# Changing a minibinder against Craniofacial development protein 2-like

The site on Craniofacial development protein 2-like, from Plakobranchidae, mixes polar backbone with greasy side chains and scattered charges. A binder must cover the hydrophobic surface while replacing the hydrogen bonds that the polar groups would otherwise make with water.

Target sequence, possibly a single domain: MDLNIILVYVPTSTSSEEEIKTFYEELEKAMSECTSQDPLIIMGDFNAKVGHHGNEKAVGKHGLGIKNEQGEQLVTWCDEHGLIIGNTCFEQPARRKWTWKQPGYNARNQIDFILVKERFRNALLSAKSYPGADCYSDHIPVIAKFRL

Starting 72-residue minibinder: QIEVEENNKFKIKQKKDSIELEPKIKKDGKPLSSIEKIIIKIDGNKIKSITNIPKYKIDPIEIIKLKVKDEN

In silico complex, binder last:
């Protein structure tokens, strides 16, 4: 059995429609290199807000904030590929949800996600942000716990 | 045993209950990966947790593959 982890980073400064399309095409190519039987975890910075008010299967009830256009693209893509946005699925305080603080503002955003296949949703036990973690990034680490 | 497949972008550190991945550093001091560290906690052949510590903004997509091997 192989476990596949795909790490993503969507740049904020160059996200034209064509660049976003290319990103998802490359992500689909990376996914095609993984067999359908093996577990797949996609994690990283999607530069997208998905919120908690949608009716899409991919988004749980506990995401932070309000879905934006990039979030609509992410959620639609997840639905098409049978993926769940794991750190929207757990009732928890806002400090365990946000992953990035906008410079010069008090706003805290959830733009880093952990995606899992629907059939592995029950293997994901928690997905929490750790704002006290010892790191050098302006993004907060997310720790996903599994029963795999 | 869980093993990380060799990768030209990461140094792999196997510990008793975890696997840690850190980016390899080019001769000019620049990292080959967008992450600072990945920590994979394990219990025998099972994955307990995965931590992504992002730092850099280099490649938009990177793949890490773990192989679960039979002990017999």
């Amino acid at each position: 059995m192989d476990l596949n982890i795909i790490l993503v980073y969507v740049p904020t400064s160059t996200s034209s429609e064509e660049e976003i399309k290319t990103f998802y095409e490359e992500l689909e190519k990376a996914m095609s290199e993984c067999t359908s039987q093996d577990p797949l975890i996609i994690m990283g910075d999607f530069n997208a807000k998905v919120g908690h008010h949608g009716n899409e299967k991919a988004v749980g009830k506990h995401g932070l904030g309000i879905k934006n256009e990039q979030g609509e693209q992410l959620v639609t893509w997840c639905d098409e590929h049978g993926l769940i946005i794991g750190n929207t699925c757990f009732e928890q305080p806002a400090r365990r949800k946000w992953t990035w603080k906008q410079p010069g503002y008090n706003a805290r955003n959830q733009i880093d996600f952990i995606l899992v296949k629907e059939r592995f949703r029950n293997a994901l036990l928690s997905a929490k942000s750790y704002p006290g973690a010892d790191c050098y990034s302006d993004h907060i680490p997310v720790i996903a716990k599994f029963r795999l | 045993q869980i093993e990380v497949e060799e990768n030209n972008k990461f140094k792999i550190k196997q510990k008793k209950d975890s696997i840690e991945l850190e980016p390899k550093i080019k001769k000019d001091g620049k990292p080959l990966s967008s992450i600072e560290k990945i920590i994979i906690k394990i219990d025998g052949n099972k994955i307990k947790s995965i931590t992504n510590i992002p730092k850099y903004k280099i490649d938009p997509i990177e793949i890490i593959k773990l192989k679960v091997k039979d002990e017999n």

All structures are computed, and each verdict on binding is a prediction from the modelled interface, not a measurement. Each mutant makes one change to the reference, the best binder so far.

## I50M

Problem: What does I50M do in the binder's fifth strand?

Solution: It is predicted to be harmful. I50 packs against target I5, M43 and F146 and makes a backbone hydrogen bond with A144. The binder docks differently with M50, which meets target P141 instead. Flexible methionine may anchor this strand less well than branched isoleucine.

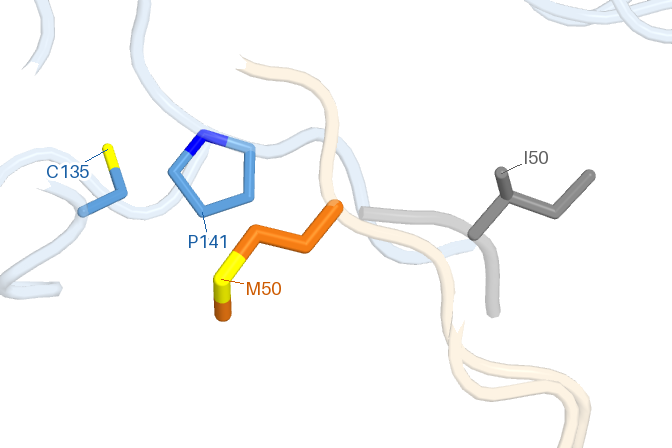
I50M near target C135 and P141, with the old binder overlaid on the new pose, the old side chain gray, the new orange and the target blue. These views use one predicted model apiece and draw its polar contacts as dashes; some don't hold up in repeat predictions, and the text doesn't count them.

## I63L

Problem: How does I63L fare in the sixth strand?

Solution: Predicted binding is essentially unchanged. The side chain trades target A30 for I6, so one hydrophobic contact may simply replace another. The reference keeps isoleucine.

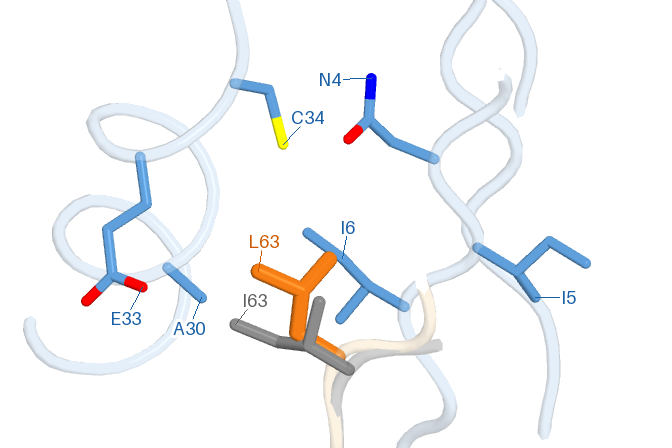
I63L with target I6, A30 and E33.

## K67P

Problem: What follows from K67P, further along that strand?

Solution: The change is predicted to be damaging. K67 forms a salt bridge with target D2, whereas proline only grazes M1 and D2. Binder I50 also leaves target I5 and F146. The lost charge and proline's poor fit in strands could both contribute.

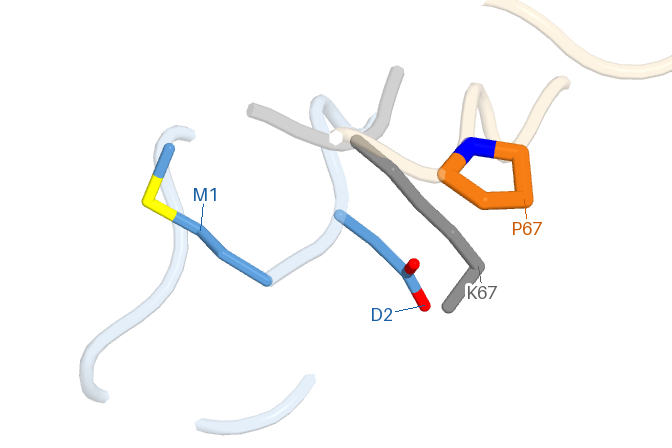
K67P beside target M1 and D2.

## N52H

Problem: What is the effect of N52H in the fifth strand?

Solution: Predicted binding is improved. Histidine keeps asparagine's packing on target M43 and adds a backbone hydrogen bond with V142, while binder P54 gains target H139. The ring may help seat the strand. This mutant becomes the reference.

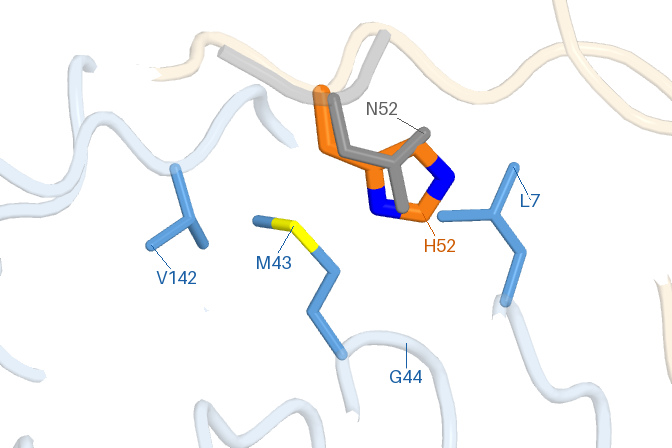
N52H among target L7, M43, G44 and V142.

## E62K

Problem: How does the charge reversal E62K affect the sixth strand?

Solution: Predicted binding is reduced. The backbone hydrogen bond at this position moves from target L7 to Y9, suggesting that the strand slides. Glutamate has no salt bridge to lose, so the contacts leave the cost unexplained.

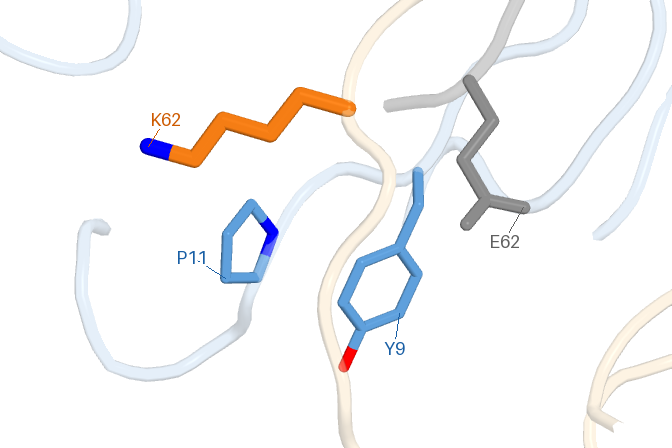
E62K near target Y9 and P11, with the old binder overlaid on the new pose.

## I38L

Problem: What comes of I38L in the fourth strand?

Solution: It is predicted to be helpful. Isoleucine packs against target L7 and leucine only brushes it, but binder K57 gains a salt bridge with target D45. The benefit may therefore be indirect. L38 joins H52 in the reference.

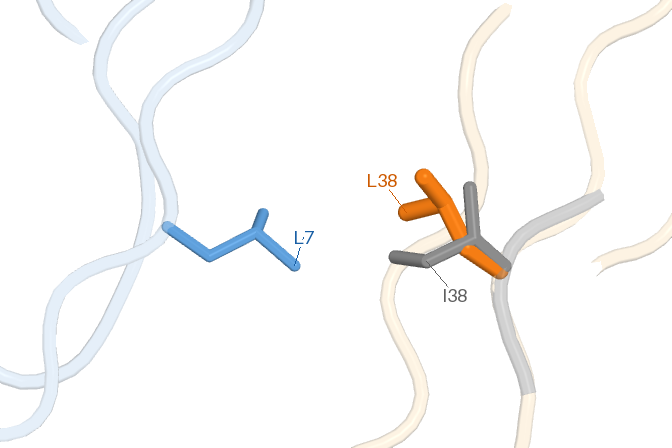
I38L beside target L7.

## D59K

Problem: What does D59K do in the loop between the fifth and sixth strands?

Solution: This reversal is predicted to be harmful. Both side chains make only glancing contact with target Y9, and binder K67 gains packing on target D2. These contacts do not account for the result.

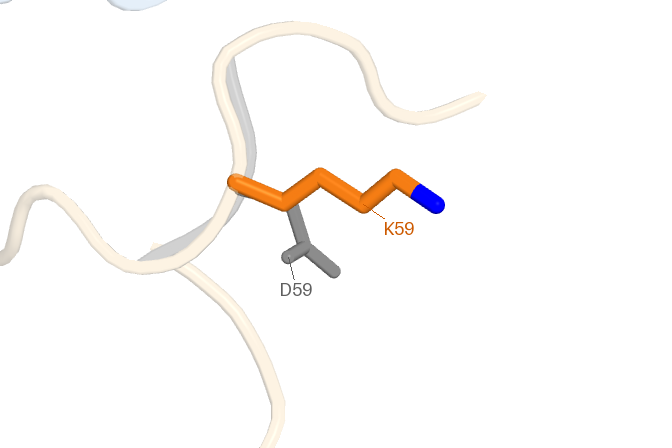
D59K, with no target residue close enough to be drawn.

## I53A

Problem: How does I53A fare in the fifth strand?

Solution: Predicted binding is greatly reduced. Alanine still meets target P141, but with much less hydrophobic surface, and binder S34 and H52 both lose target Y9. Isoleucine's bulk probably helps position this stretch.

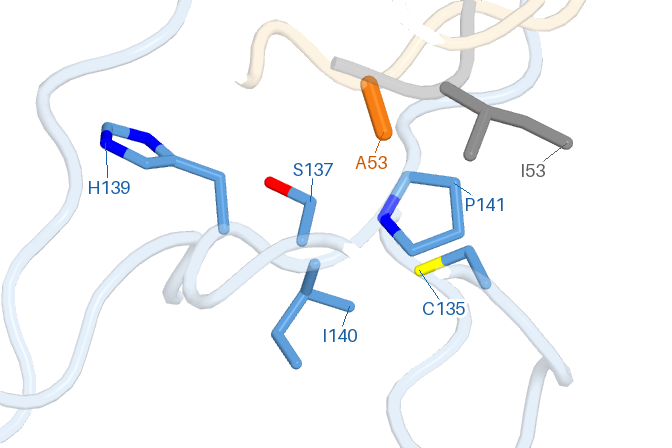
I53A with target C135, H139, I140 and P141.

## L66I

Problem: What happens with L66I in the sixth strand?

Solution: The change is predicted to be tolerated, with no clear gain. Both isomers pack against target L3 and I5 and make a backbone hydrogen bond with L3, so either shape seems to fit. Leucine stays.

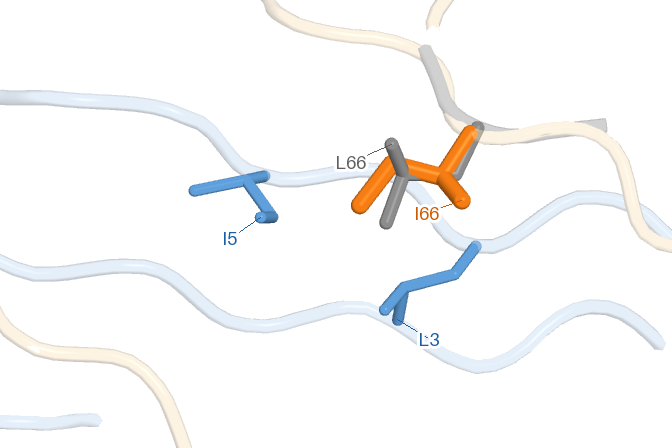
L66I against target L3 and I5.

## E62W

Problem: What does the aromatic change E62W bring to the sixth strand?

Solution: It is predicted to be very damaging. Tryptophan retains the backbone bond with target L7 but loses glutamate's packing on Y9, and binder S34 leaves Y9 too. Together with E62K, this suggests that glutamate's shape or charge suits the position.

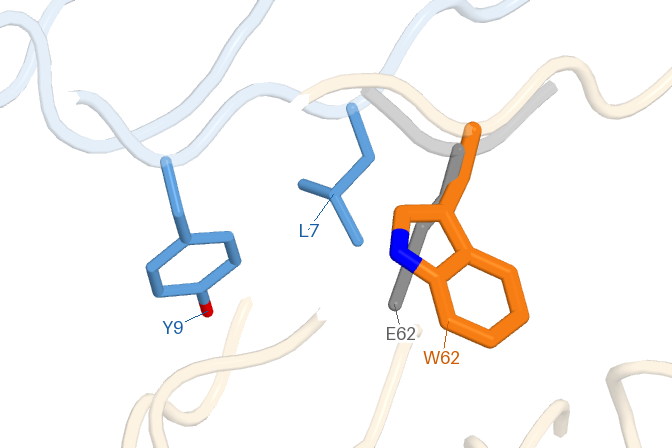
E62W near target L7 and Y9.

## T51F

Problem: How does T51F play out in the fifth strand?

Solution: Predicted binding is sharply reduced. Threonine packs against target I143, and phenylalanine reaches P141 as well. However, binder I53 loses P141 and H52 loses its backbone bond with target V142. The ring appears to crowd out its neighbours.

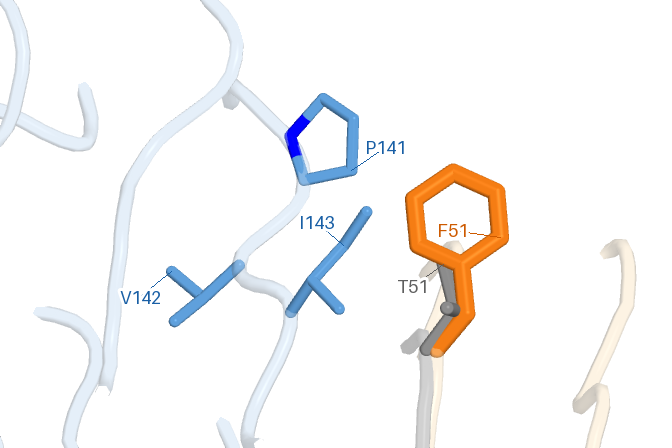
T51F over target P141, V142 and I143.

## S49A

Problem: What follows when S49A removes a hydroxyl from the same strand?

Solution: The change is predicted to be harmful. Serine lies against target K145, whereas alanine packs on M43 and bonds to the A144 backbone, roles previously held by binder I50. Binder K48 loses its backbone bond with target F146. The strand seems to slip into a less favorable pairing.

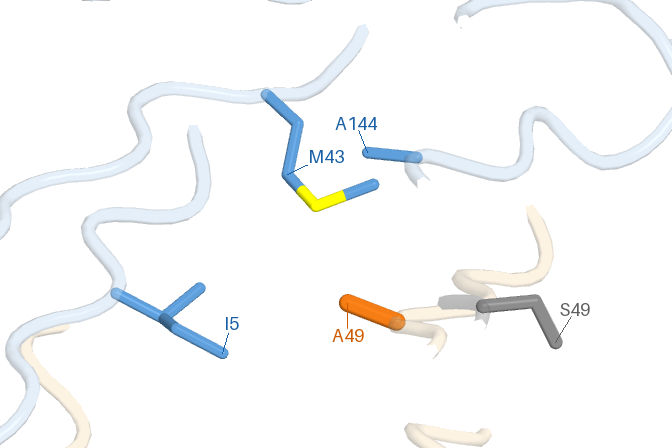
S49A near target I5, M43 and A144, with the old binder overlaid on the new pose.

## S34G

Problem: What is the effect of the loop change S34G?

Solution: It is predicted to be harmless, though no advance. Serine packs on target Y9, while glycine makes no lasting contact. New packing by binder K57 on Y9 and P54 on target I140 may compensate. The reference keeps serine.

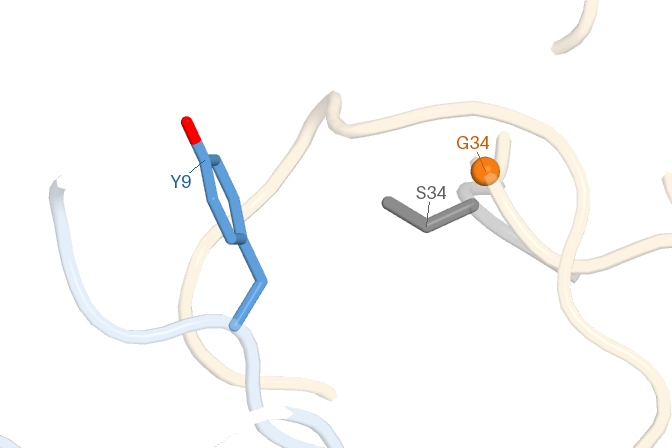
S34G beside target Y9.

## K46E

Problem: How does K46E fare early in the fifth strand?

Solution: Predicted binding is reduced. Lysine packs against target L148, which glutamate hardly reaches, and binder S34 and H52 lose target Y9. Lysine's longer hydrocarbon stem may suit leucine better.

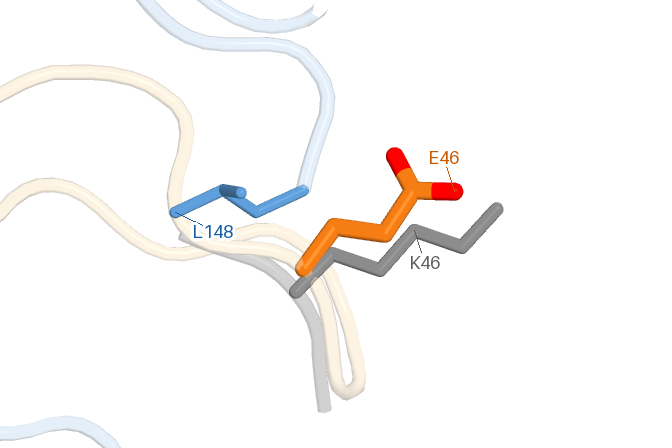
K46E beside target L148.

## H52T

Problem: What does H52T do in the fifth strand?

Solution: It is predicted to be damaging. Threonine keeps the packing on target M43 and the backbone bond with V142, but lacks the hydrogen bond and packing that histidine makes with Y9 in this reference. The salt bridge from binder K57 to target D45 also goes. As with asparagine, a smaller side chain seems to fill this spot less well.

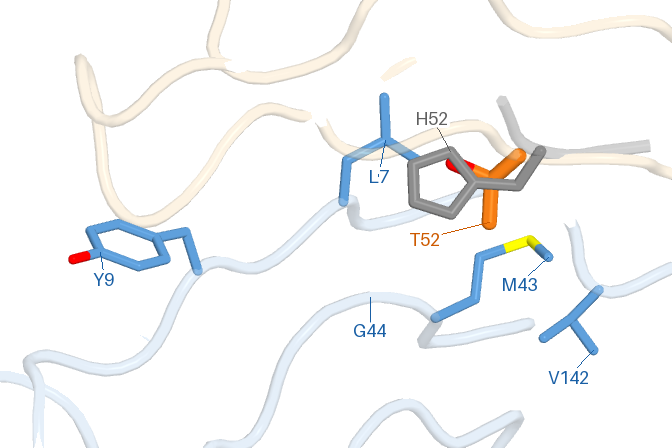
H52T among target L7, Y9, M43 and V142.

## P54K

Problem: What comes of P54K, two positions along?

Solution: Predicted binding is reduced. Proline packs on target H139. Lysine keeps that contact and adds Y9 packing, a D45 salt bridge and a backbone bond to S137, but binder H52 loses Y9 and K46 loses target L148. Proline's rigidity may be worth more than the additions.

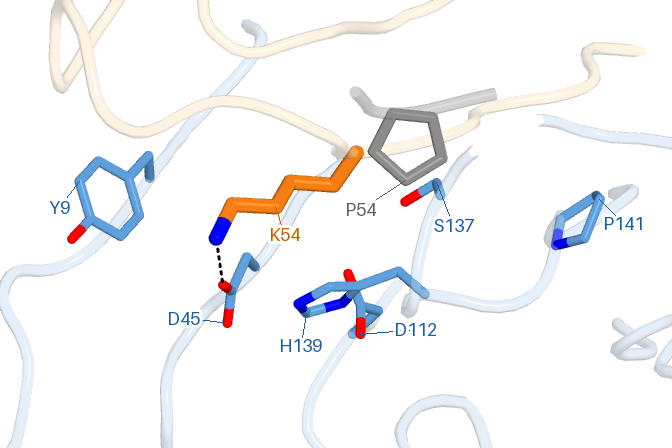
P54K with target Y9, D45, S137 and H139.

## L38Y

Problem: How does L38Y affect the fourth strand?

Solution: It is predicted to be very harmful. Tyrosine presses against target L7, which leucine only skims, while binder S34 loses target Y9, H52 loses its hydrogen bond to Y9, and I47 leaves target L148. The larger ring may push the surrounding interface out of place.

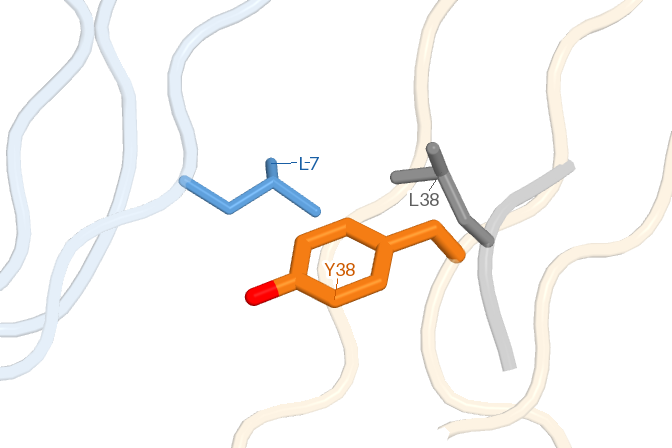
L38Y beside target L7.

## I61S

Problem: What does I61S do in the loop before the sixth strand?

Solution: The change is predicted to be advantageous. Isoleucine packs on target helix residues F23, E26 and L27, while serine only brushes Y9, V10, P11 and F23. The sixth strand shifts by two residues, so binder I63 takes over the helix patch, and binder K57 swaps target D45 for D138. Removing a competing hydrophobic side chain may favor this arrangement, even though binder H52 loses target Y9. This mutant becomes the reference.

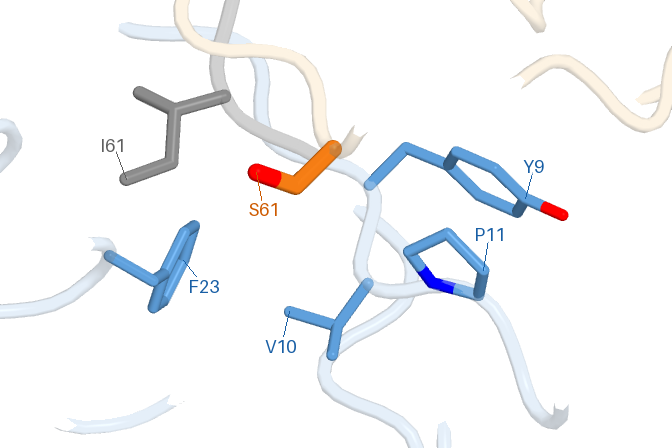
I61S near target Y9, V10, P11 and F23, with the old binder overlaid on the new pose.

## L38A

Problem: What happens with L38A in the fourth strand?

Solution: Predicted binding is greatly reduced. Leucine lightly touches target I5, L7 and M43, but alanine only skims L7, and binder F10 and L66 both lose their packing on L7. Leucine probably supports the packing around it, with alanine too small and tyrosine too large.

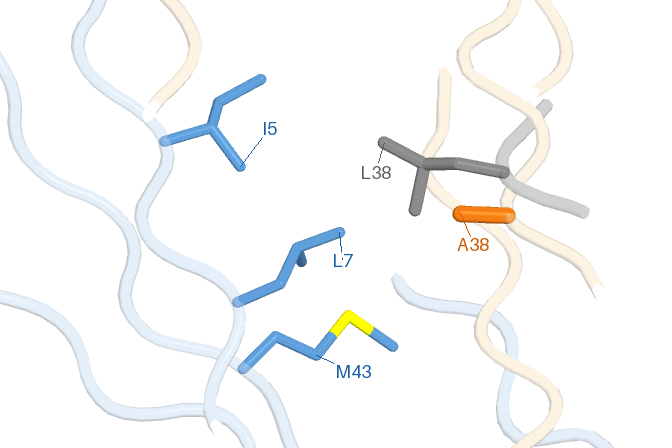
L38A near target I5, L7 and M43.

## The resulting design

The overall best carries I38L, N52H and I61S. Its modelled interface is confident, and its predicted binding is greatly improved over the start.

Final sequence: QIEVEENNKFKIKQKKDSIELEPKIKKDGKPLSSIEKLIIKIDGNKIKSITHIPKYKIDPSEIIKLKVKDEN

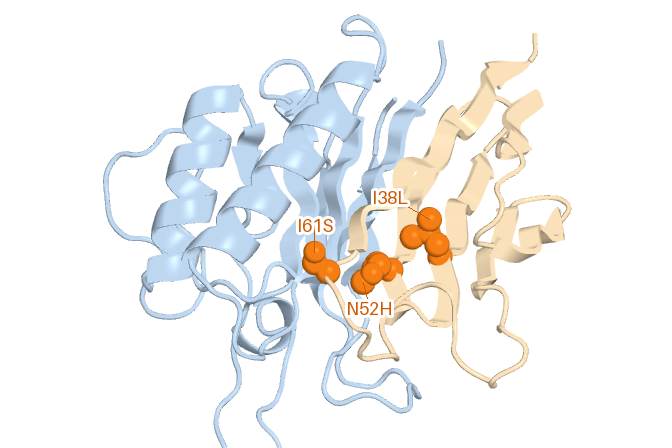
The whole final complex, with the target pale blue, the binder pale orange and the changed side chains as orange spheres.

## What this target wants

The predictions favor two binder strands paired with the target's backbone. Binder K48, I50 and H52 bond to target F146, A144 and V142, while binder E62, I64, L66 and V68 bond to target Y9, L7, I5 and L3.

Aliphatic side chains cover the greasy surface: binder I50 on target I5, M43 and F146, I53 on P141, I63 on the helix, and L66 and V68 over the stretch from L3 to L7. At the edges, binder lysines 57 and 65 pair with target D138 and E33.

Among the binder residues tried, the models prefer leucine at 38, histidine at 52, proline at 54 and glutamate at 62, with small polar residues at 49, 51 and 61. They disfavor large aromatics at 38, 51 and 62, alanine at 38, 49 and 53, methionine at 50, proline at 67, and charge reversal at 46, 59 and 62. A new contact is worth having only if the rest of the interface can accommodate it.